# Designing a nanobody against a DUF3168 domain-containing protein

A phenylalanine at the end of a helix marks this site on the target, a DUF3168 domain-containing protein. Around it, greasy side chains from nearby loops and a second helix lie among mostly acidic neighbours.

Target sequence: MADIEAVLAPWLESRFDVFSASETPADLEDSLPMIRVERGGGGDGRFSLHPQVYVDVFAATADEARTLSNSVRDALVFLRGPVNGAVVREVRCDAGPSRQPWANETIYRRGATYTVSLRPA

Starting nanobody (VHH) sequence: QVQLQESGGGLVQAGGSLRLSCAASGITLSIHRMAWYRQTPGKQRERIAIILGLGLAFYVDSVKGRFTISRDDAKNTMYLQMNSLIPEDTAVYYCNLQEIISGGVEFFWGRGTQVTVSS

Predicted complex (target, then binder):
Amino acid sequence: MADIEAVLAPWLESRFDVFSASETPADLEDSLPMIRVERGGGGDGRFSLHPQVYVDVFAATADEARTLSNSVRDALVFLRGPVNGAVVREVRCDAGPSRQPWANETIYRRGATYTVSLRPA
Amino acid sequence: QVQLQESGGGLVQAGGSLRLSCAASGITLSIHRMAWYRQTPGKQRERIAIILGLGLAFYVDSVKGRFTISRDDAKNTMYLQMNSLIPEDTAVYYCNLQEIISGGVEFFWGRGTQVTVSS
């Protein structure tokens, strides 16, 4: 079973030149823009072929967050083939990027939800 | 060792234009994110423009539409084209390179170049 966070975060980082990880860093303001890839709820089985992921974009301005999050969605929905030890069959956007609150109001967050379909090993 | 050197600063009349350059050595710009910051006395350094992968560029509202960040990979040089300058743009401008590392981002700075806009 592929760790979908470890599959997608490095791919996003290299494609966008944006720090990408499963957790926000302690000093998030110094890493903006930043992409967080977090596996969604549901099963924790080794054989999940359809993991859900939350993808958050954090940015210093609202326009930066909106534009980057839309570019990330566009890149993800066309992603297919081998990625960091997994083979991606397709990516479906379940909930498009939308503004989400964050405790530090000077940081803009836009979150989206995807289902990633993987080919069997 | 990474070294960043700004050039192109100086004195310009309001309404005028300048192009700042940042030449890099010890590193290849095309694989790193780059930004321009500026600072006026008594205030904190402000990121005014950033360029990312896939040609994405973002600006603070105060310079949007007037300033353009760009990168020439063949010359290993980043630029800031500044048009329609106003006296409030007077500041020291810093080139900034940002290397993605484990757990975050590491910043590298140029020495800065003074831009002065006279009314």
């Amino acid at each position: 079973m592929a760790d979908i966070e470890a599959v997608l975060a490095p791919w996003l980082e290299s494609r966008f030149d944006v720090f990408s990880a499963s957790e926000t860093p302690a000093d998030l303001e110094d890493s903006l823009p930043m992409i967080r890839v977090e596996r969604g709820g549901g099963g924790d089985g080794r054989f999940s072929l359809h993991p859900q992921v939350y993808v958050d974009v954090f940015a210093a301005t609202a326009d930066e967050a909106r534009t980057l999050s839309n570019s990330v969605r566009d890149a993800l929905v066309f992603l297919r083939g081998p990625v960091n030890g997994a083979v991606v069959r397709e990516v479906r956007c379940d909930a498009g990027p939308s503004r989400q609150p964050w405790a530090n109001e000077t940081i803009y967050r836009r979150g989206a939800t995807y289902t990633v379909s993987l080919r069997p090993a | 060792q990474v070294q960043l050197q700004e050039s192109g600063g100086g004195l310009v009349q309001a309404g005028g234009s300048l192009r700042l350059s940042c030449a890099a050595s010890g590193i290849t710009l095309s694989i790193h994110r780059m930004a321009w910051y500026r600072q006026t006395p008594g205030k904190q350094r402000e990121r005014i423009a950033i360029i990312l992968g896939l040609g994405l560029a973002f600006y603070v509202d105060s310079v949007k539409g007037r300033f353009t960040i760009s990168r020439d990979d063949a010359k290993n040089t980043m630029y800031l084209q500044m048009n329609s300058l106003i006296p409030e743009d007077t500041a020291v401008y810093y080139c900034n390179l940002q290397e993605i590392i484990s757990g975050g981002v590491e910043f590298f700075w140029g020495r800065g170049t003074q831009v002065t806009v006279s009314s």

Residues are numbered sequentially along each chain, not by an antibody scheme. All structures, and all verdicts on whether a swap strengthens, weakens or preserves binding, are computed rather than measured.

In the starting model, the binder's CDR2 loop lies against target Phe16, CDR1 meets target Asp17 and the loop around Leu32, and CDR3 reaches target Phe19 and Asp30. Binder framework residues Arg47 and Lys64 form salt bridges with target Glu64 and Asp63, respectively. Every swap is in the binder, and each candidate is made from and compared with the parent, the best design so far.

Candidate 1. What's the likely effect of Ile50→Thr/Leu54→Val? In CDR2, Ile50 grazes target Leu32 and Pro33, while Leu54 rests on target Arg15 and Phe16. Prediction: likely a large loss in binding, so the parent stays. No reliable pose emerges. Both swaps trim hydrophobic surface, which may be the cause, but their effects cannot be separated.

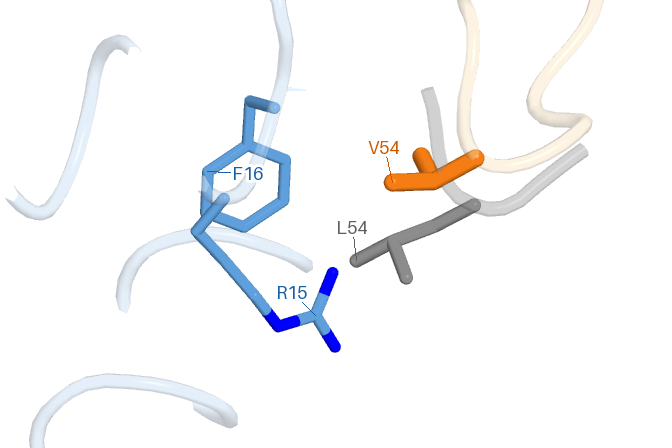
Leu54→Val beside target Arg15 and Phe16, with the old side chain gray, the new one orange and target residues blue. Throughout, dashed lines are the polar contacts of just the one model drawn; the discussion ignores those that don't recur across predictions.

Candidate 2. Is binding enhanced by Arg33→Gly/Met34→Val? In CDR1, Arg33 lies against target Asp17 and hydrogen-bonds to the backbone of target Ser31, Leu32 and Pro33; Met34 makes no lasting contact. Prediction: yes, enhanced, and this becomes the parent. Gly33 forms a backbone-to-backbone hydrogen bond with target Asp17, Val34 also lacks a lasting contact, and binder Leu52 now reaches target Leu68. Removing the long arginine may let the binder settle closer, though Val34 could also contribute.

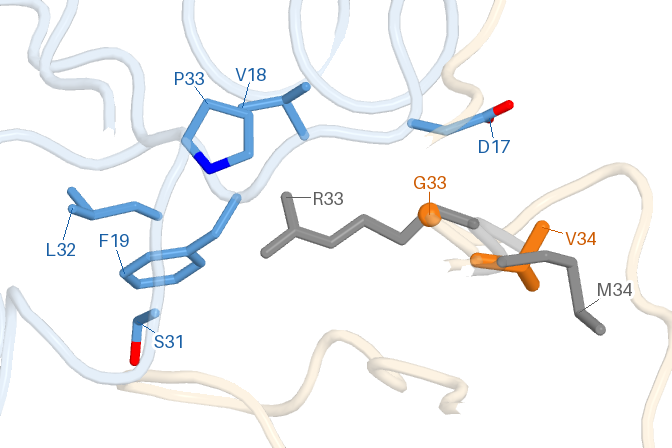
Arg33→Gly/Met34→Val with target Asp17 to Phe19 and Ser31 to Pro33.

Candidate 3. Does Gly103→Arg compromise binding? This CDR3 glycine only brushes target Phe19 and Pro25. Prediction: no, binding is about the same, and the parent is kept. Arginine brushes the same pair just as lightly, suggesting a position at the rim, where a long side chain can stay in solvent.

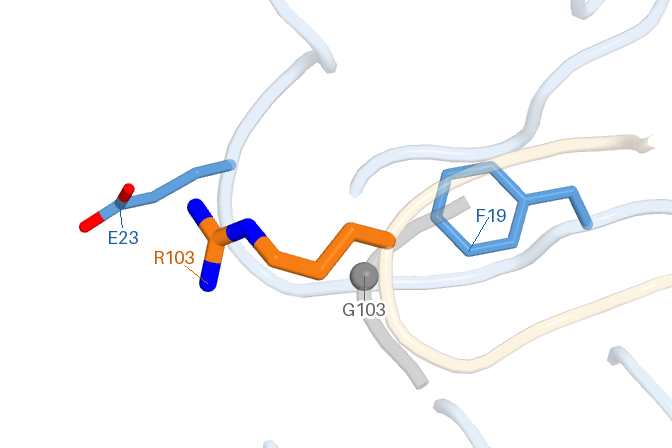
Gly103→Arg with target Phe19 and Glu23.

Candidate 4. Is Gly53→Thr/Val105→Ile affinity-enhancing, affinity-reducing or affinity-neutral? The backbone of Gly53, in CDR2, hydrogen-bonds to target Asp17 and the backbone of target Phe16. Val105, in CDR3, sits against target Phe19 and Ser31. Prediction: strongly affinity-reducing, so neither swap is kept. The binder cannot be placed with confidence. A branched threonine may crowd the close backbone approach, although the larger Ile105 could share the blame.

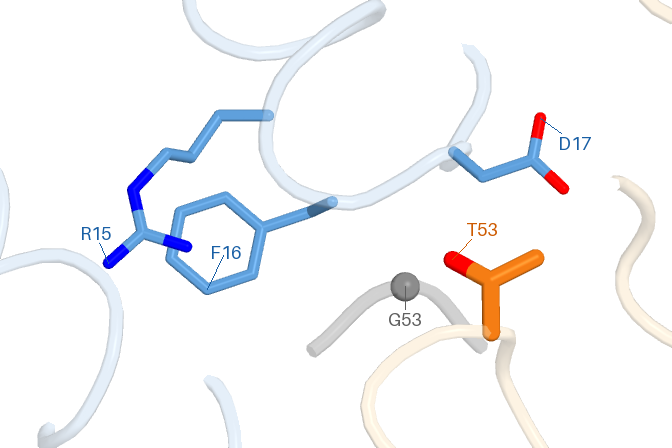
Gly53→Thr with target Arg15, Phe16 and Asp17.

Candidate 5. Is complex formation favoured or disfavoured by His32→Lys/Leu52→Lys? His32, in CDR1, skims target Asp17, and Leu52, in CDR2, nestles among target Val18, Pro33 and Leu68. Prediction: heavily disfavoured, and the parent stands. There is no dependable model of this complex. Burying a lysine's charge in that greasy patch is a plausible cause, though Lys52 is not tested alone.

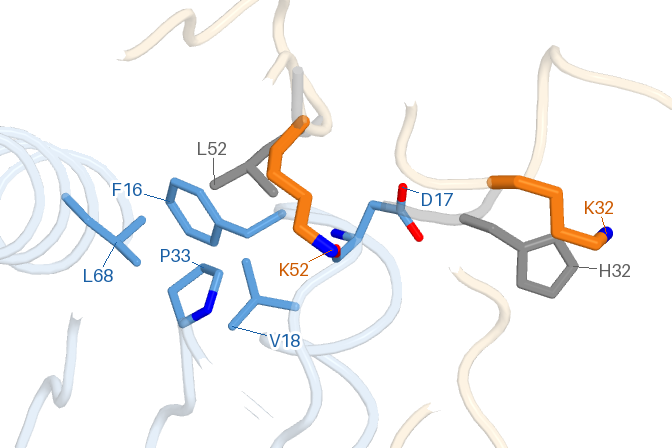
His32→Lys/Leu52→Lys with target Phe16, Asp17, Val18, Pro33 and Leu68.

Candidate 6. What's the likely effect of Ile31→Lys/Ile100→Trp? Ile31, in CDR1, lightly touches target Asp17, while Ile100, in CDR3, contacts target Glu13, Val18 and Phe19. Prediction: likely a gain in binding, and both swaps pass into the new parent. Trp100 keeps those contacts and adds target Asp17, which Lys31 only grazes. The broad indole may cover this stretch more fully, and lysine may suit the acidic surroundings; either could account for the gain.

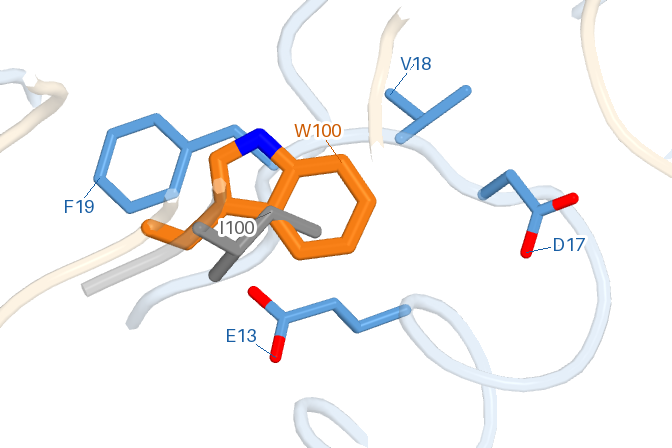
Ile100→Trp with target Glu13, Asp17, Val18 and Phe19.

Candidate 7. Is binding enhanced by Ile50→Ala/Phe58→Met? In CDR2, Ile50 now leans on target Pro33, and Phe58 lies against Glu64 and Thr67 of the target's second helix. Prediction: no, greatly diminished, so the parent is unchanged. No convincing pose is found. Alanine may leave a gap, and flexible methionine may be a poor substitute for a flat ring.

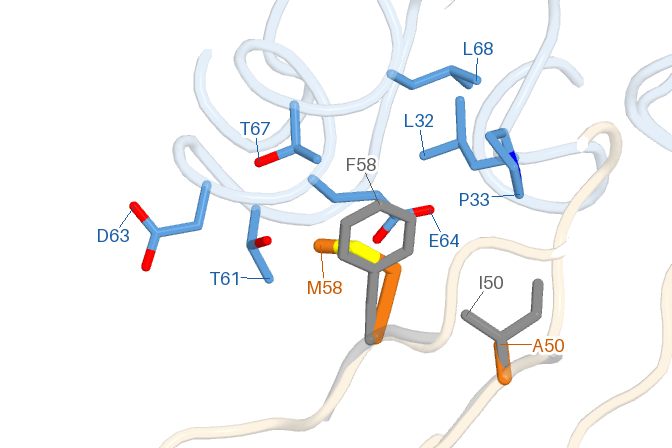
Ile50→Ala/Phe58→Met laid onto the parent's pose, with target residues including Pro33, Glu64 and Thr67.

Candidate 8. Does Ser30→Pro/Phe107→Tyr compromise binding? Ser30, in CDR1, just reaches target Asp17, and Phe107, in CDR3, rests on target Asp30. Prediction: yes, severely, and the pair is dropped. Pro30 keeps the faint contact, while Tyr107 stays on target Asp30 and adds a hydrogen bond to its backbone. These contacts do not explain the loss. One possibility is that proline's rigid backbone strains CDR1.

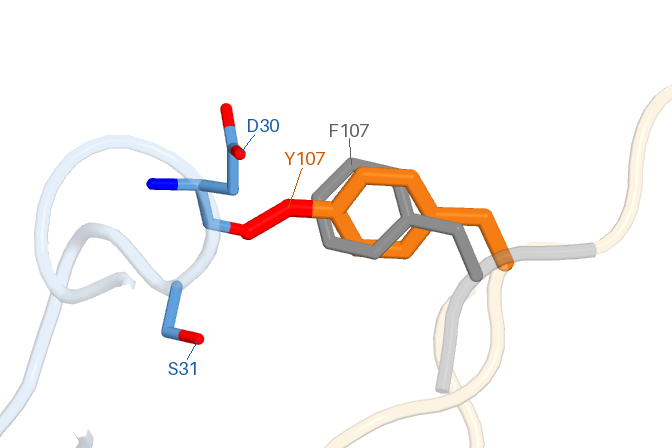
Phe107→Tyr with target Asp30 and Ser31.

Candidate 9. Is Ile50→Glu/Leu54→Ala affinity-enhancing, affinity-reducing or affinity-neutral? In the parent's CDR2, Ile50 meets target Pro33, and Leu54 covers target Arg15 and Phe16. Prediction: sharply affinity-reducing, so the parent remains. Modelling yields no trustworthy arrangement. As in candidate 1, both positions lose hydrophobic bulk, and here a negative charge near an already acidic site may add to the cost.

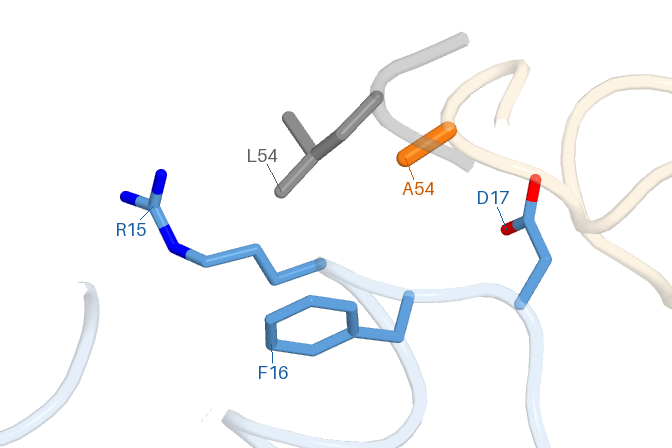
Leu54→Ala laid onto the parent's pose, with target Arg15, Phe16 and Asp17.

Candidate 10. Is complex formation favoured or disfavoured by Gly53→Met/Gly104→Leu? Gly53, in CDR2, shares a backbone hydrogen bond with target Phe16, and Gly104, in CDR3, skims target Phe19 and Pro25. Prediction: strongly disfavoured, and neither swap carries forward. The binder's placement is too uncertain to read contacts from. Glycine permits tight turns and close approaches, and either loop may depend on that.

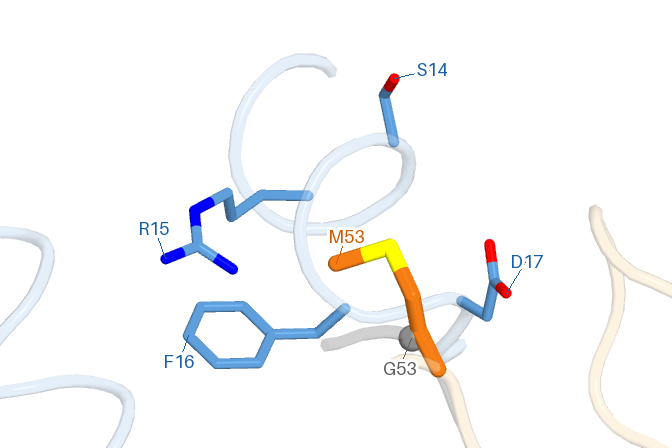
Gly53→Met with target Ser14, Arg15, Phe16 and Asp17.

Candidate 11. What's the likely effect of Phe107→Tyr alone? The parent's CDR3 phenylalanine lies against target Asp30. Prediction: likely no real change, so the parent is retained. Tyrosine keeps the contact and hydrogen-bonds to that aspartate's backbone, perhaps only replacing a bond to water. Since this swap is harmless alone, the predicted loss in candidate 8 points to Pro30, by itself or in combination.

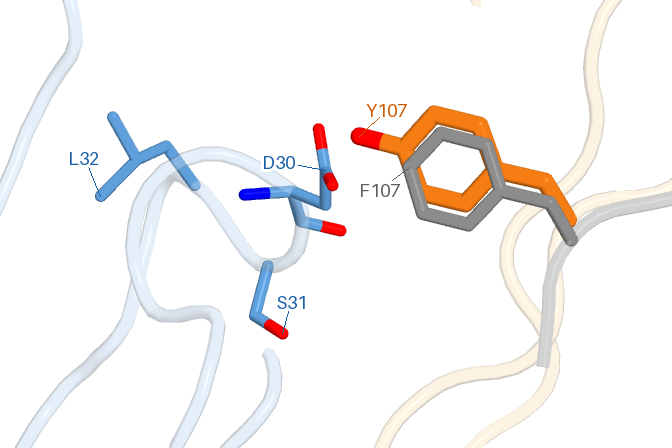
Phe107→Tyr with target Asp30, Ser31 and Leu32.

Candidate 12. Is binding enhanced by Leu52→Ile/Phe107→Tyr? Leu52, in CDR2, contacts target Val18, Pro33 and Leu68, and Phe107 meets target Asp30. Prediction: no, essentially unaltered, and the parent stays. Ile52 holds target Val18 and Leu68 but lets go of Pro33, while Tyr107 repeats its hydrogen bond. The patch seems to accept a different shape if the side chain remains hydrophobic and similar in size.

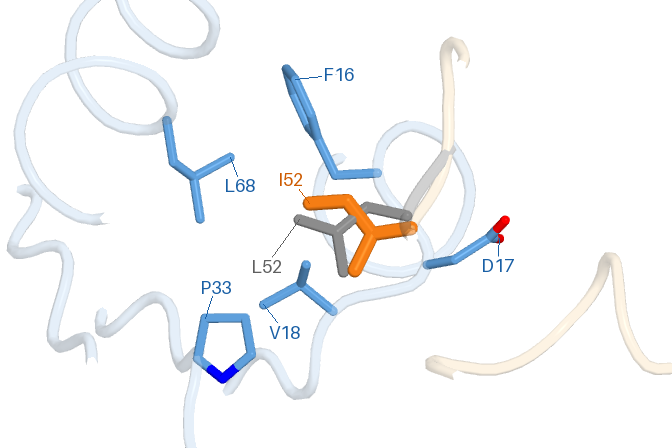
Leu52→Ile with target Phe16, Asp17, Val18, Pro33 and Leu68.

Candidate 13. Does Leu54→Arg/Gly104→Tyr compromise binding? Leu54, in CDR2, sits on target Arg15 and Phe16, and Gly104, in CDR3, brushes target Phe19 and Pro25. Prediction: yes, binding is compromised, and the swaps are set aside. Arg54 keeps both contacts but brings its positive charge close to that of target Arg15. Tyr104 finds no stable partner. Repulsion is a reasonable explanation, though losing the glycine may matter too.

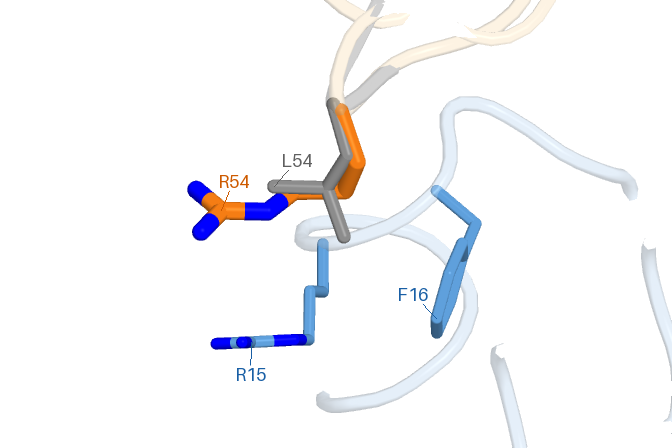
Leu54→Arg with target Arg15 and Phe16.

Candidate 14. Is Phe107→His affinity-enhancing, affinity-reducing or affinity-neutral? The CDR3 ring being replaced rests on target Asp30. Prediction: affinity-enhancing, making this the parent. His107 trades that packing for a hydrogen bond to the aspartate's backbone, and the backbone of binder Lys31 gains one to target Asp17. Tyrosine also bonds to target Asp30 without benefit, so that bond alone is unlikely to be the reason. The smaller, polar ring may fit this acidic edge better.

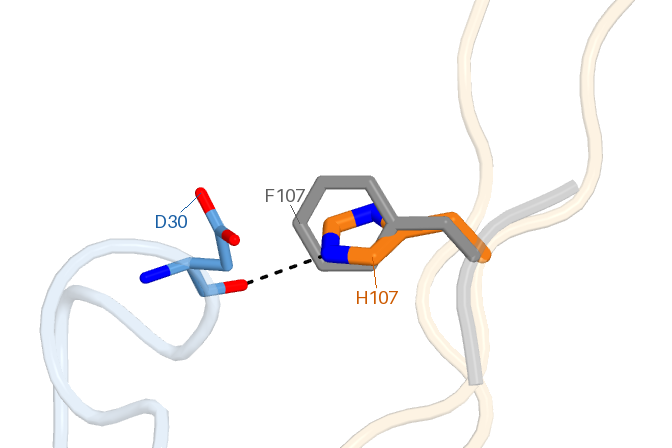
Phe107→His with target Asp30.

Candidate 15. Is complex formation favoured or disfavoured by Gly53→Tyr/Gly103→Ala? Gly53 joins the CDR2 backbone to that of target Phe16 by a hydrogen bond, and Gly103, in CDR3, grazes target Pro25. Prediction: greatly disfavoured, so the parent holds. Tyr53 keeps the bond and lies on target Arg15 and Phe16, but binder Leu54 loses both of those residues and binder Leu56 loses Phe16. Ala103 still grazes target Pro25. The new ring appears to displace its own neighbours.

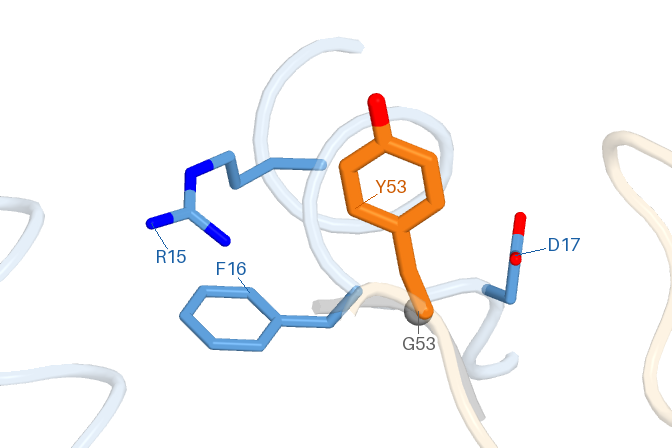
Gly53→Tyr with target Arg15, Phe16 and Asp17.

Candidate 16. What's the likely effect of Gly53→His/Leu54→Tyr? These CDR2 neighbours supply, respectively, the backbone bond to target Phe16 and packing against target Arg15 and Phe16. Prediction: likely a large loss in binding, and the parent is kept. His53 retains the bond, contacts target Arg15 to Asp17 and hydrogen-bonds to Asp17, but Tyr54 hardly reaches Arg15. Binder Leu52 loses target Pro33, and binder Gln98 loses a hydrogen bond to the backbone of target Leu32. Extra bulk here may shift the whole binder.

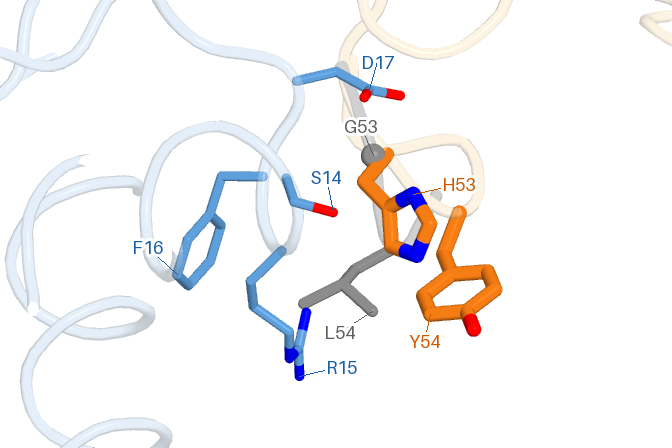
Gly53→His/Leu54→Tyr with target Ser14, Arg15, Phe16 and Asp17.

Candidate 17. Is binding enhanced by Gly33→Thr/Trp100→Val? In this parent, Gly33 of CDR1 only skims target Asp17, while Trp100 of CDR3 spans target Glu13, Asp17, Val18 and Phe19. Prediction: no, greatly diminished, and both swaps are discarded. Thr33 still skims target Asp17, but Val100 loses it, and the backbone bond to it from binder Lys31 disappears. Binder Ile50 and Leu52 also lose target Pro33 and Val18, respectively. Added bulk at 33, reduced coverage at 100, or both may unseat the loops.

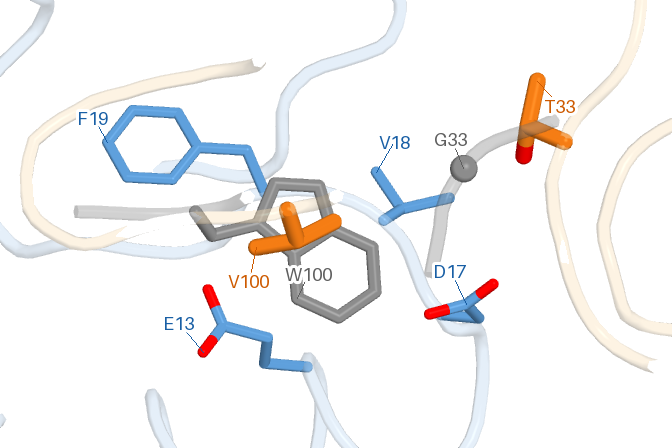
Gly33→Thr/Trp100→Val with target Glu13, Asp17, Val18 and Phe19.

The best design overall is candidate 14, which carries Ile31→Lys/Arg33→Gly/Met34→Val/Ile100→Trp/Phe107→His. It is predicted to bind far better than the starting nanobody, and its interface is modelled with confidence.

Final sequence: QVQLQESGGGLVQAGGSLRLSCAASGITLSKHGVAWYRQTPGKQRERIAIILGLGLAFYVDSVKGRFTISRDDAKNTMYLQMNSLIPEDTAVYYCNLQEWISGGVEHFWGRGTQVTVSS

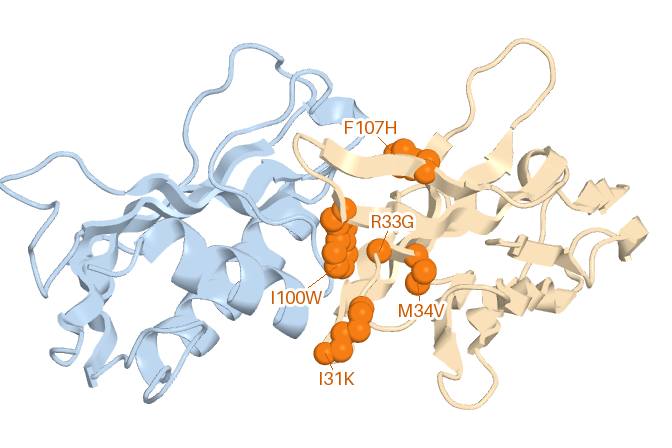
The whole final complex, with the target pale blue, the binder pale orange and side chains that differ from the start as orange spheres.

Against this target, the predictions favour a hydrophobic CDR2 built around a glycine. Binder Ile50 and Leu52 cover the patch formed by target Val18, Pro33 and Leu68, with isoleucine tolerated at 52. Binder Gly53 bonds to the backbone of target Phe16, binder Leu54 and Leu56 lie against that same residue, and binder Phe58 meets the second helix.

Around this core, the favoured binder has glycine at 33 alongside Val34, a broad tryptophan at 100 alongside Lys31, and a small polar ring at 107. Of these, only the histidine's predicted benefit is isolated. Binder Val105 rests on target Phe19 and Ser31. Polar contacts complete the model: binder Lys31 bonds to target Ser14 and Asp17, binder Gln98 bonds to the backbone of target Leu32, and binder Arg47 and Arg71 form salt bridges with target Glu64 and Asp17, respectively.

The predictions argue against replacing binder Gly53, shrinking the side chains at 50, 54 or 100, putting charge at 50, 52 or 54, and placing proline at 30, although these warnings rest on paired swaps. Larger side chains at binder positions 103 and 104 show no predicted benefit. Above all, the predictions favour new contacts that leave the existing CDR2 packing in place.